# Antibody Fv variants against a DUF3990 domain-containing protein

The target was a DUF3990 domain-containing protein from Lachnospiraceae: MSKFKIKNTIYHGTIADIDNIDLTAGRGYKDFGKGFYLAYDKAQSIGIINKNYKIALKRKYSNITKNLYAFDTSQNELEKCKVKVFNSADIEWLDFILMCRKSSDTPHDFDVVIGPTADDDTSLCLNMYSEGVYGSVGSEEAKQTLLRNLEVENLGTQVFIGTKKGLSILCNKRRVDI

The starting Fv, its heavy chain (HC) and light chain (LC) each numbered sequentially: VH: QVQLQESGPGLVKPSETLSLTCTVSGGGASVGGKAWGWIRQPPGKGLEWIGSIDEDLRTYYNPSLKSRVTISVDTSKNQFSLKMNSMTAADTAVYYCARLLEDERGDSVEAVNWIFRYWGQGTLVTVSS VL: QSALTQPPSVSGAPGQRVAISCTGSSANKKPLNPVHWYQQLPRTAPKLLIYGNKFRPSGVPDRFSGSQSGTSASLVITGLQPEDEADYFCQSLDSNLKANVFGTGTKVTVL

Backbone model:
Amino acid sequence: MSKFKIKNTIYHGTIADIDNIDLTAGRGYKDFGKGFYLAYDKAQSIGIINKNYKIALKRKYSNITKNLYAFDTSQNELEKCKVKVFNSADIEWLDFILMCRKSSDTPHDFDVVIGPTADDDTSLCLNMYSEGVYGSVGSEEAKQTLLRNLEVENLGTQVFIGTKKGLSILCNKRRVDI
Amino acid sequence: QVQLQESGPGLVKPSETLSLTCTVSGGGASVGGKAWGWIRQPPGKGLEWIGSIDEDLRTYYNPSLKSRVTISVDTSKNQFSLKMNSMTAADTAVYYCARLLEDERGDSVEAVNWIFRYWGQGTLVTVSS
Amino acid sequence: QSALTQPPSVSGAPGQRVAISCTGSSANKKPLNPVHWYQQLPRTAPKLLIYGNKFRPSGVPDRFSGSQSGTSASLVITGLQPEDEADYFCQSLDSNLKANVFGTGTKVTVL
């Protein structure tokens, strides 16, 4: 944590209208665990909205809307949290996201995790890995192939918040134009 | 590695119903919670997707065939099946079962961009009187 | 009519480069969905060769590569080997037909 500086404003894109953040409302089997996800890049949040909107239409859910929220961050509150930061998408990062994607909950005790995440275009690679397409699951060859195919320089940075203490880093919630 | 084996009759009379079964084995393989499909290839010709069943048991059929096709899963036998009614000589083909994966970047709400990851050896079905 | 058109055949000497095109039938209005490629050796089942336009499964040599742009996709084989003599099929989702379609197929002959 010591020299890490979080971006001042981060975004959450959703097809729901949120009043209060409910950490239990998210689904498991995600890159950093079950919790609340925000993106550094506004465009990445818009992409997440569009993906989830398409899925909801396919599943014939009603009363869905496209909502983009901006939040300011508190560096002081972040320094009070247990934080994991991945500066790059390397093997350590890969092992972490693979562990989290196997779990229906959060298999770690970090309040906040910050780092690259797989997006819509790269989740196929993760699925192909788990299906053994790159070789034996868990082998170094399969992991190196997966890491190469993720094209890690193109991954956006997200902030995962897994605890109420971690939510204290967010302030000045506002809806913004898509 | 997962293995797929088609079984069923090699000869079917016109107007009859074809029933094929694909047995999934090897590598701790389970048919449940996964996507499966059927493809056919007339002798000396190209490949035609027949239909698929996804991990939620939703079925997807080639519109040119869908009135005649039923795909189902039997988890107790670790098998999935194809039933095709009203067979004609034009249906003579090698029939393949396959393990499918989805490419989520497909631009349709109603249809899935399938990847045919693992194929069975194929079984020839001849429609003749 | 097929929704994905491939040349009927291509040939090359060992060591050479061959390319196989896969072209959508709709006139240049919609980009292709992600394209997958299959190799079918004589009297065998097809085998997945390339998926998602460009990715190789384990066991597929790096001399096979794929790309997609607009209404067309391409499979390139460099360093052509005798064992590459086979039929090659592209495949994708046709959103208008709401069907997965295979290309017309290309026979690769190694001279």

All structures and binding effects described here were predicted, and none was measured.

## The LC framework and HC CDR-H3

The first mutant combined HC R99Y with LC Y51M and ranked lower than the starting design, which remained the template. HC R99 had formed a salt bridge with target E131, while LC Y51 lay against target L124, M128 and Y134 and hydrogen-bonded to Y134. Tyrosine lacks arginine's charge, and methionine has neither ring nor hydroxyl. The mutant could not be placed reliably on the target, and either substitution may have been responsible.

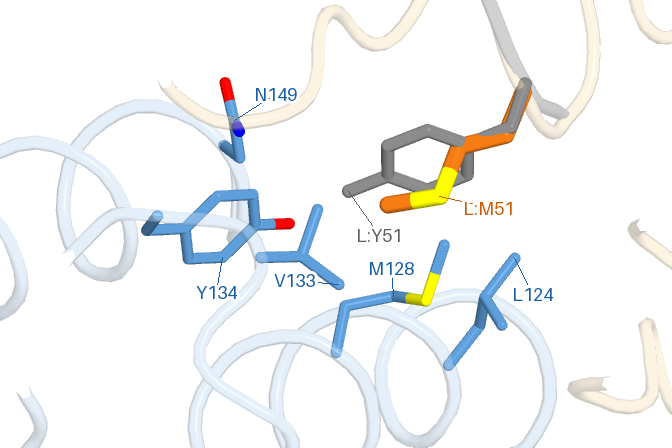
LC Y51M laid onto the earlier pose near target L124, M128 and Y134, with the old side chain gray, the new one orange and target residues blue. Here and below, any dashes link polar atoms that lie close in one sampled model; a bond that most other predictions lack is treated as absent in the text.

HC Y60W with HC V109E also ranked lower. HC Y60 had made no consistent contact, whereas HC V109 rested on target L57 and K58. Glutamate might suit a lysine but is a poor partner for leucine. With two substitutions and an uncertain binding mode, the cause stayed open.

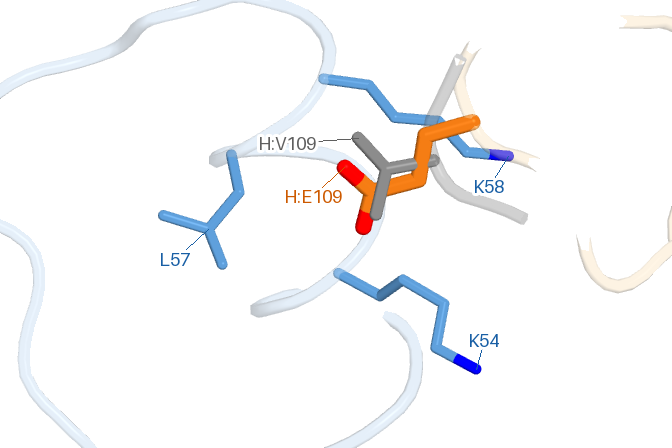
HC V109E beside target K54, L57 and K58.

On its own, LC Y51D ranked below the template and yielded no dependable model of the complex. Aspartate is short and charged, so it probably could neither cover target L124 and M128 nor reach Y134 as the tyrosine had.

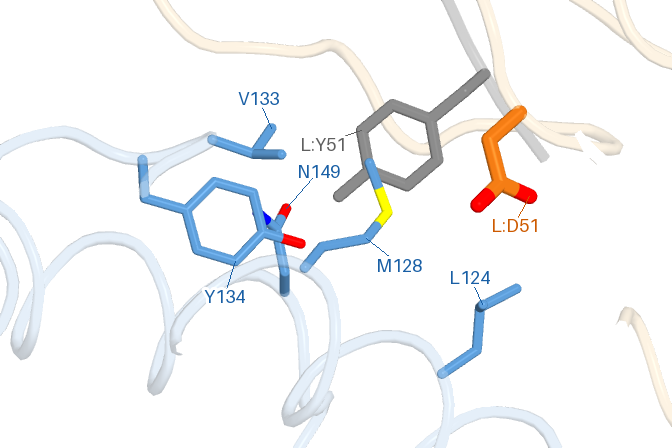
LC Y51D with target L124, M128 and Y134.

## CDR-H2 and target K58 to K60

Pairing HC D56Y with HC R58N gave a mutant that ranked higher and became the template. HC D56 had lacked a regular partner, and HC R58 had held its positive charge close to target R59. Now HC Y56 lay against target K58 and R59 and hydrogen-bonded to R59, while HC N58 hydrogen-bonded to the backbone of target K58. Lysine and arginine have long hydrocarbon stems on which a ring can rest. Both this new surface and the relief of repulsion plausibly helped, though their shares could not be separated.

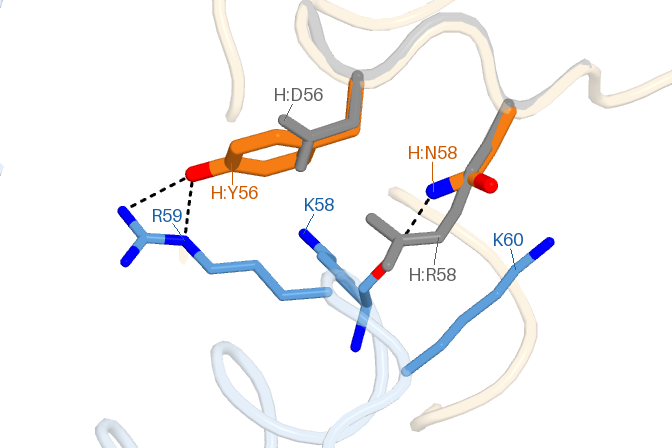
HC D56Y and HC R58N near target K58, R59 and K60, with the old binder laid onto the new pose.

## CDR-H3 and the target's charged residues

HC E104W together with LC Y51W ranked far lower, leaving no trustworthy pose. HC E104, although close to the like-charged target D120, had made a salt bridge with target K51 and a hydrogen bond with S123. Tryptophan cannot supply that charge, and at LC 51 it added bulk while removing the hydroxyl.

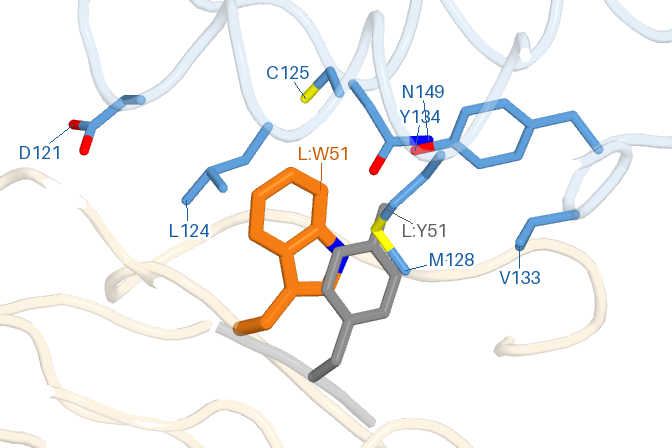
LC Y51W among target L124, C125, M128 and Y134.

The single substitution HC R105N likewise ranked far below the template. The arginine had only grazed target D121 and L124, yet the mutant had no clear binding mode. Such slight contacts did not explain so large a drop.

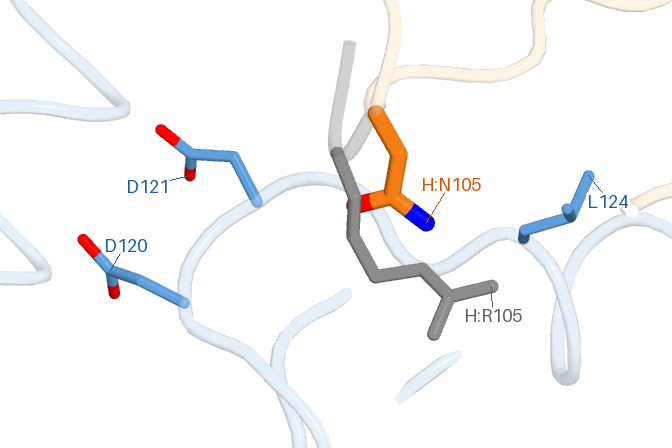
HC R105N near target D120, D121 and L124.

A mutant carrying HC L101K and HC R105N ranked far lower too, again without a reliable placement. HC L101 had sat against target M128 and E131, so lysine brought a charge to a partly nonpolar spot. Because HC R105N had fallen far by itself, this said little about the lysine.

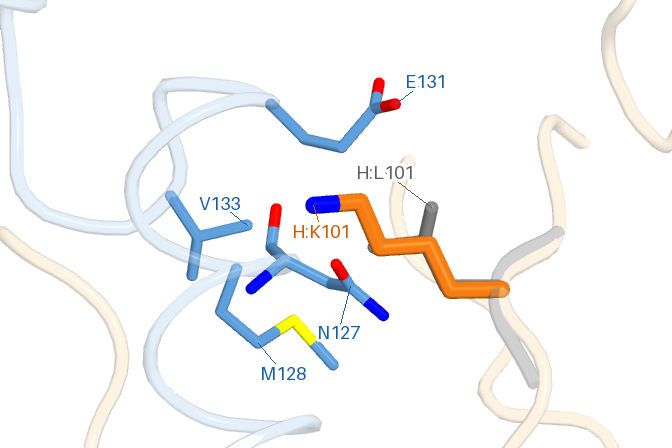
HC L101K laid onto the earlier pose beside target N127, M128 and E131.

Combined with HC G106D, HC R105N ranked lower than the template. This time a pose emerged, with HC N105 touching target D120 and hydrogen-bonding to D121. HC D106 kept the glycine's backbone hydrogen bond to target K54 and added salt bridges to K54 and K58, and the HC A111 backbone also bonded to target K58. However, HC Y56 and HC N58 both lost their hold on that lysine. The CDR-H3 gains may have come at the expense of CDR-H2.

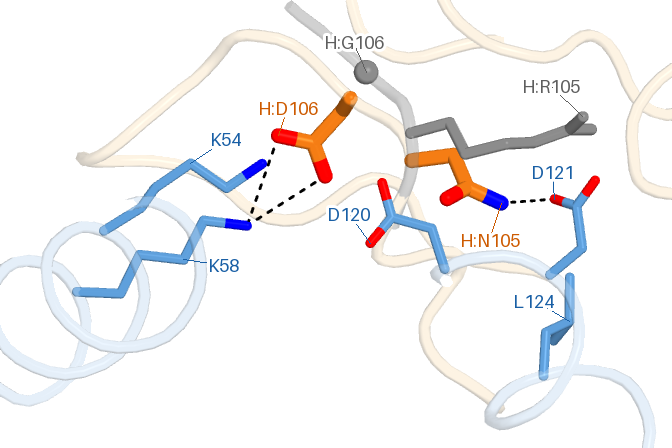
HC R105N and HC G106D with target K54, K58, D120 and D121.

The ranking fell far lower with HC R99N and HC E104T, and the mutant's position on the target was uncertain. Short, neutral side chains replaced the partners of target E131 and K51. Losing those salt bridges was a likely cause, though neither substitution could be singled out.

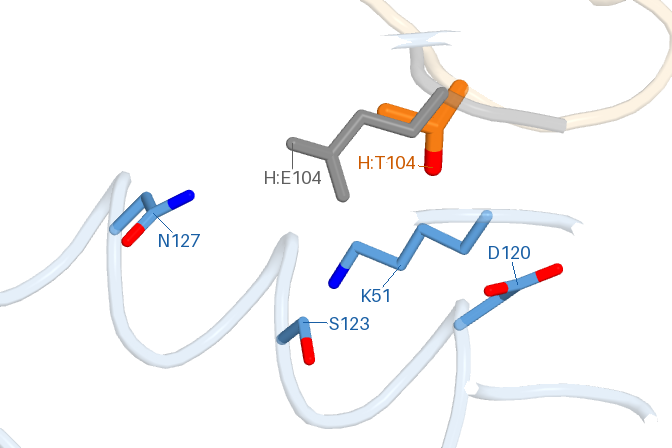
HC E104T near target K51, D120 and S123.

HC E104F alone ranked lower. The phenylalanine merely brushed target K54 and N127, giving up the glutamate's bonds to target K51 and S123. As with tryptophan and threonine, the result suggested that the carboxylate was worth keeping despite nearby target D120.

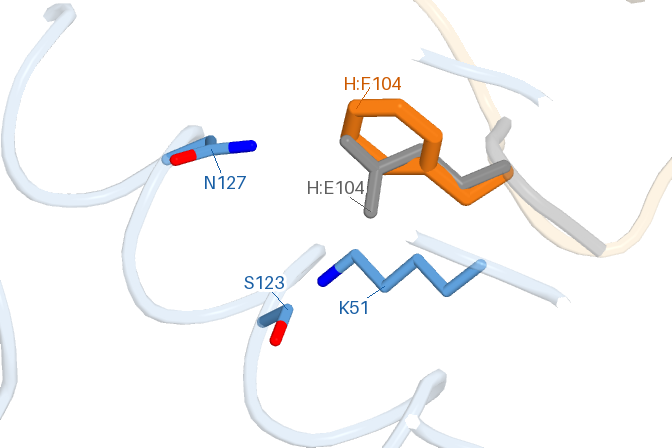
HC E104F beside target K51, S123 and N127.

## CDR-H1 and the patch around target M128

HC A35P ranked higher and was carried forward as the template. Neither alanine nor proline made lasting contact with the target, so contacts offered no explanation. Proline restricts the backbone and may have steadied CDR-H1.

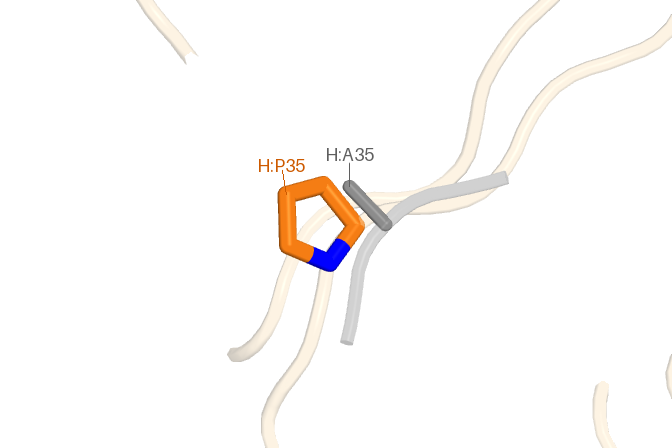
HC A35P, with no target residue close enough to be drawn.

With HC D107Y and LC Y51I, the mutant ranked below this new template. HC D107 had formed salt bridges with target K54 and K58, whereas the tyrosine simply leaned on K54. LC I51 still reached target M128, but no longer L124 or Y134. HC L101 and HC I115 both slipped off target M128, and HC D103 left target L124. New contacts from HC L101 to target N127 and from HC Y56 to target R59 apparently did not compensate for the looser nonpolar patch and lost charge pairing.

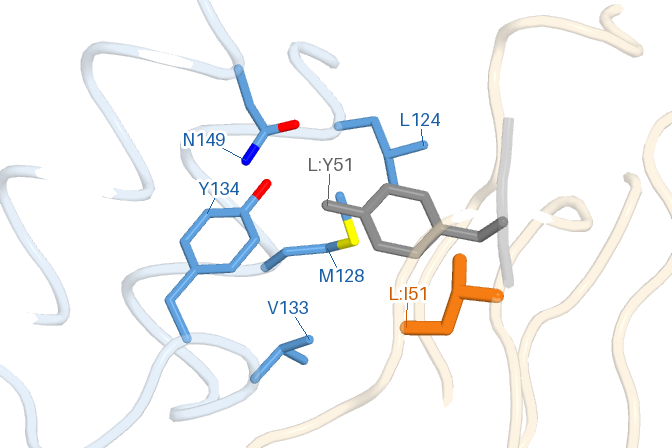
LC Y51I with target L124, M128 and Y134.

HC K34Q plus HC R117I ranked higher, and the pair entered the template. HC K34 had had no stable contact, and the glutamine only skimmed target E131. HC R117 had touched just target V133, but isoleucine nestled against M128, E131 and V133, a largely nonpolar surface suited to a branched hydrocarbon. Elsewhere, HC L101 reached target N127 and HC E102 formed a salt bridge with target K54, while HC V109 left target L57 and LC K54 lost its salt bridge to target E151. The isoleucine looked the likelier contributor, but it was never tested alone.

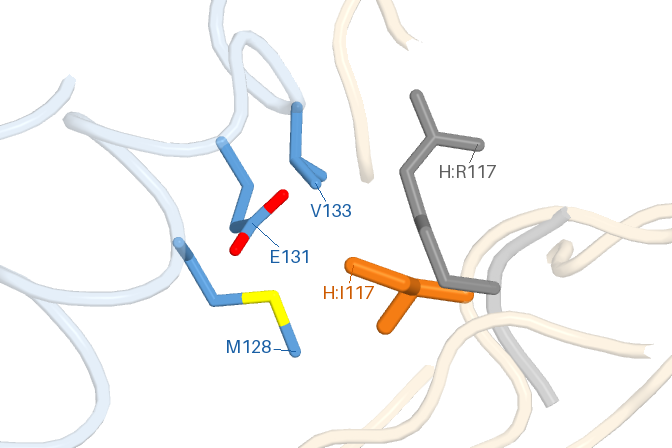
HC R117I against target M128, E131 and V133.

## CDR-L2 and the middle of CDR-H3

The mutant with HC R105H and LC S58V ranked higher and took over as the template. HC 105 made no persistent contact as either arginine or histidine, and HC D103 lost touch with target L124. LC V58 preserved the serine's backbone-to-backbone hydrogen bond with target V133 and extended its side-chain contact from Y134 to V133 and G135. Better nonpolar cover of this target loop was a plausible reason, although a role for the histidine could not be excluded.

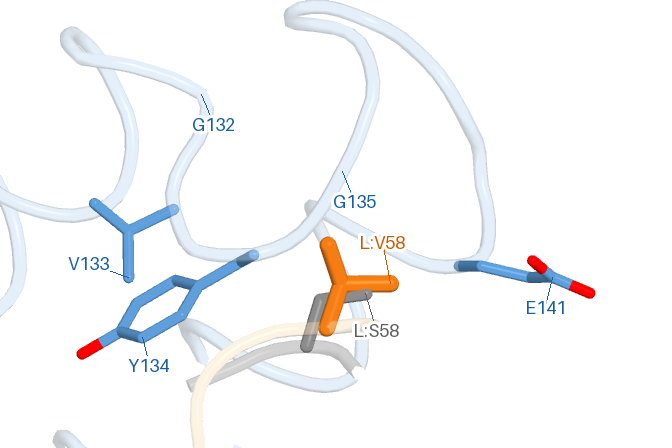
LC S58V beside target V133, Y134 and G135.

HC V109H ranked about level with the template and was not kept. The valine had been resting on target K54 and L57; histidine made no consistent contact, while HC D103 returned to target L124. The valine's contacts therefore seemed dispensable here.

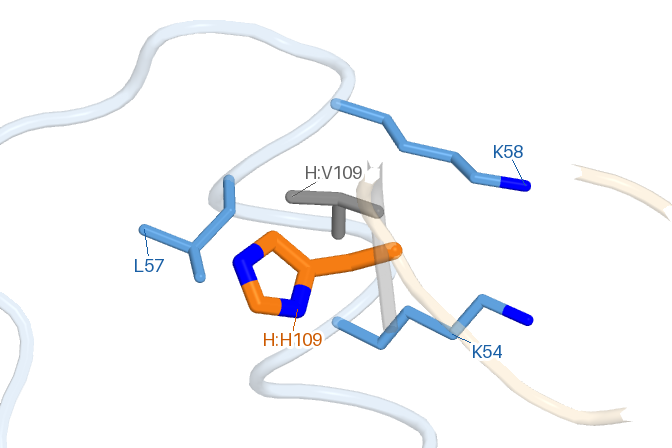
HC V109H near target K54, L57 and K58.

HC D107T left the ranking essentially unchanged and was not adopted either. In this template the aspartate only grazed target K54, and threonine made similarly faint contact with K54 and K58, as HC D103 again met target L124. With the earlier salt bridges already gone, there was probably little to lose.

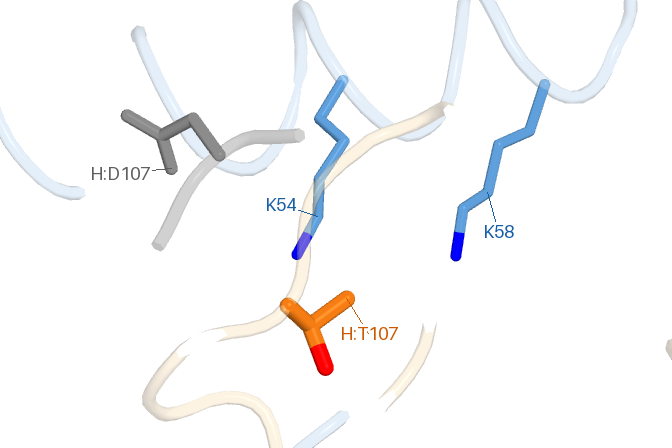
HC D107T near target K54 and K58, with the old binder laid onto the new pose.

## What the target wants from a binder

The best design carried HC K34Q, A35P, D56Y, R58N, R105H and R117I, with LC S58V. It ranked far higher than the start, and its interface was predicted with confidence.

Its sequence was: VH: QVQLQESGPGLVKPSETLSLTCTVSGGGASVGGQPWGWIRQPPGKGLEWIGSIDEYLNTYYNPSLKSRVTISVDTSKNQFSLKMNSMTAADTAVYYCARLLEDEHGDSVEAVNWIFIYWGQGTLVTVSS VL: QSALTQPPSVSGAPGQRVAISCTGSSANKKPLNPVHWYQQLPRTAPKLLIYGNKFRPVGVPDRFSGSQSGTSASLVITGLQPEDEADYFCQSLDSNLKANVFGTGTKVTVL

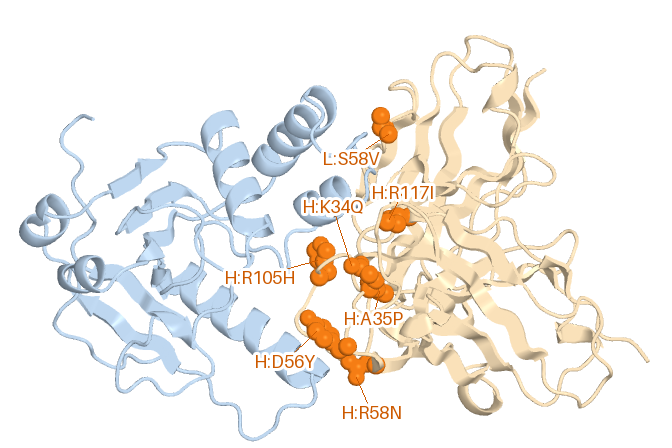
The whole final complex, with the target pale blue, the binder pale orange and side chains that differ from the start as orange spheres.

The predictions favored nonpolar cover of target L124, M128, V133 and Y134, supplied by HC L101, I115 and I117 and by LC Y51, P57 and V58. LC Y51 offered both a ring and a hydroxyl, and every mutant replacing it ranked lower, though only aspartate was tried alone. LC F55 extended the contact to target N149 and V152, and the backbone of target V133 was hydrogen-bonded by LC V58 and HC Y118.

Around this patch, the models favored complementary charges: HC R99 for target E131, and HC E102 for target K54 and K58. Glutamate was also preferred at HC 104, although its bonds were not among the final design's main contacts. Target K58 to K60 suited an aromatic at HC 56 paired with a neutral hydrogen-bonding residue at HC 58.

The predictions argued against a positive charge facing target R59, an acid at LC 51, asparagine at HC 105, and new salt bridges that displace existing contacts. HC 107 and 109 tolerated threonine and histidine respectively, with no predicted gain.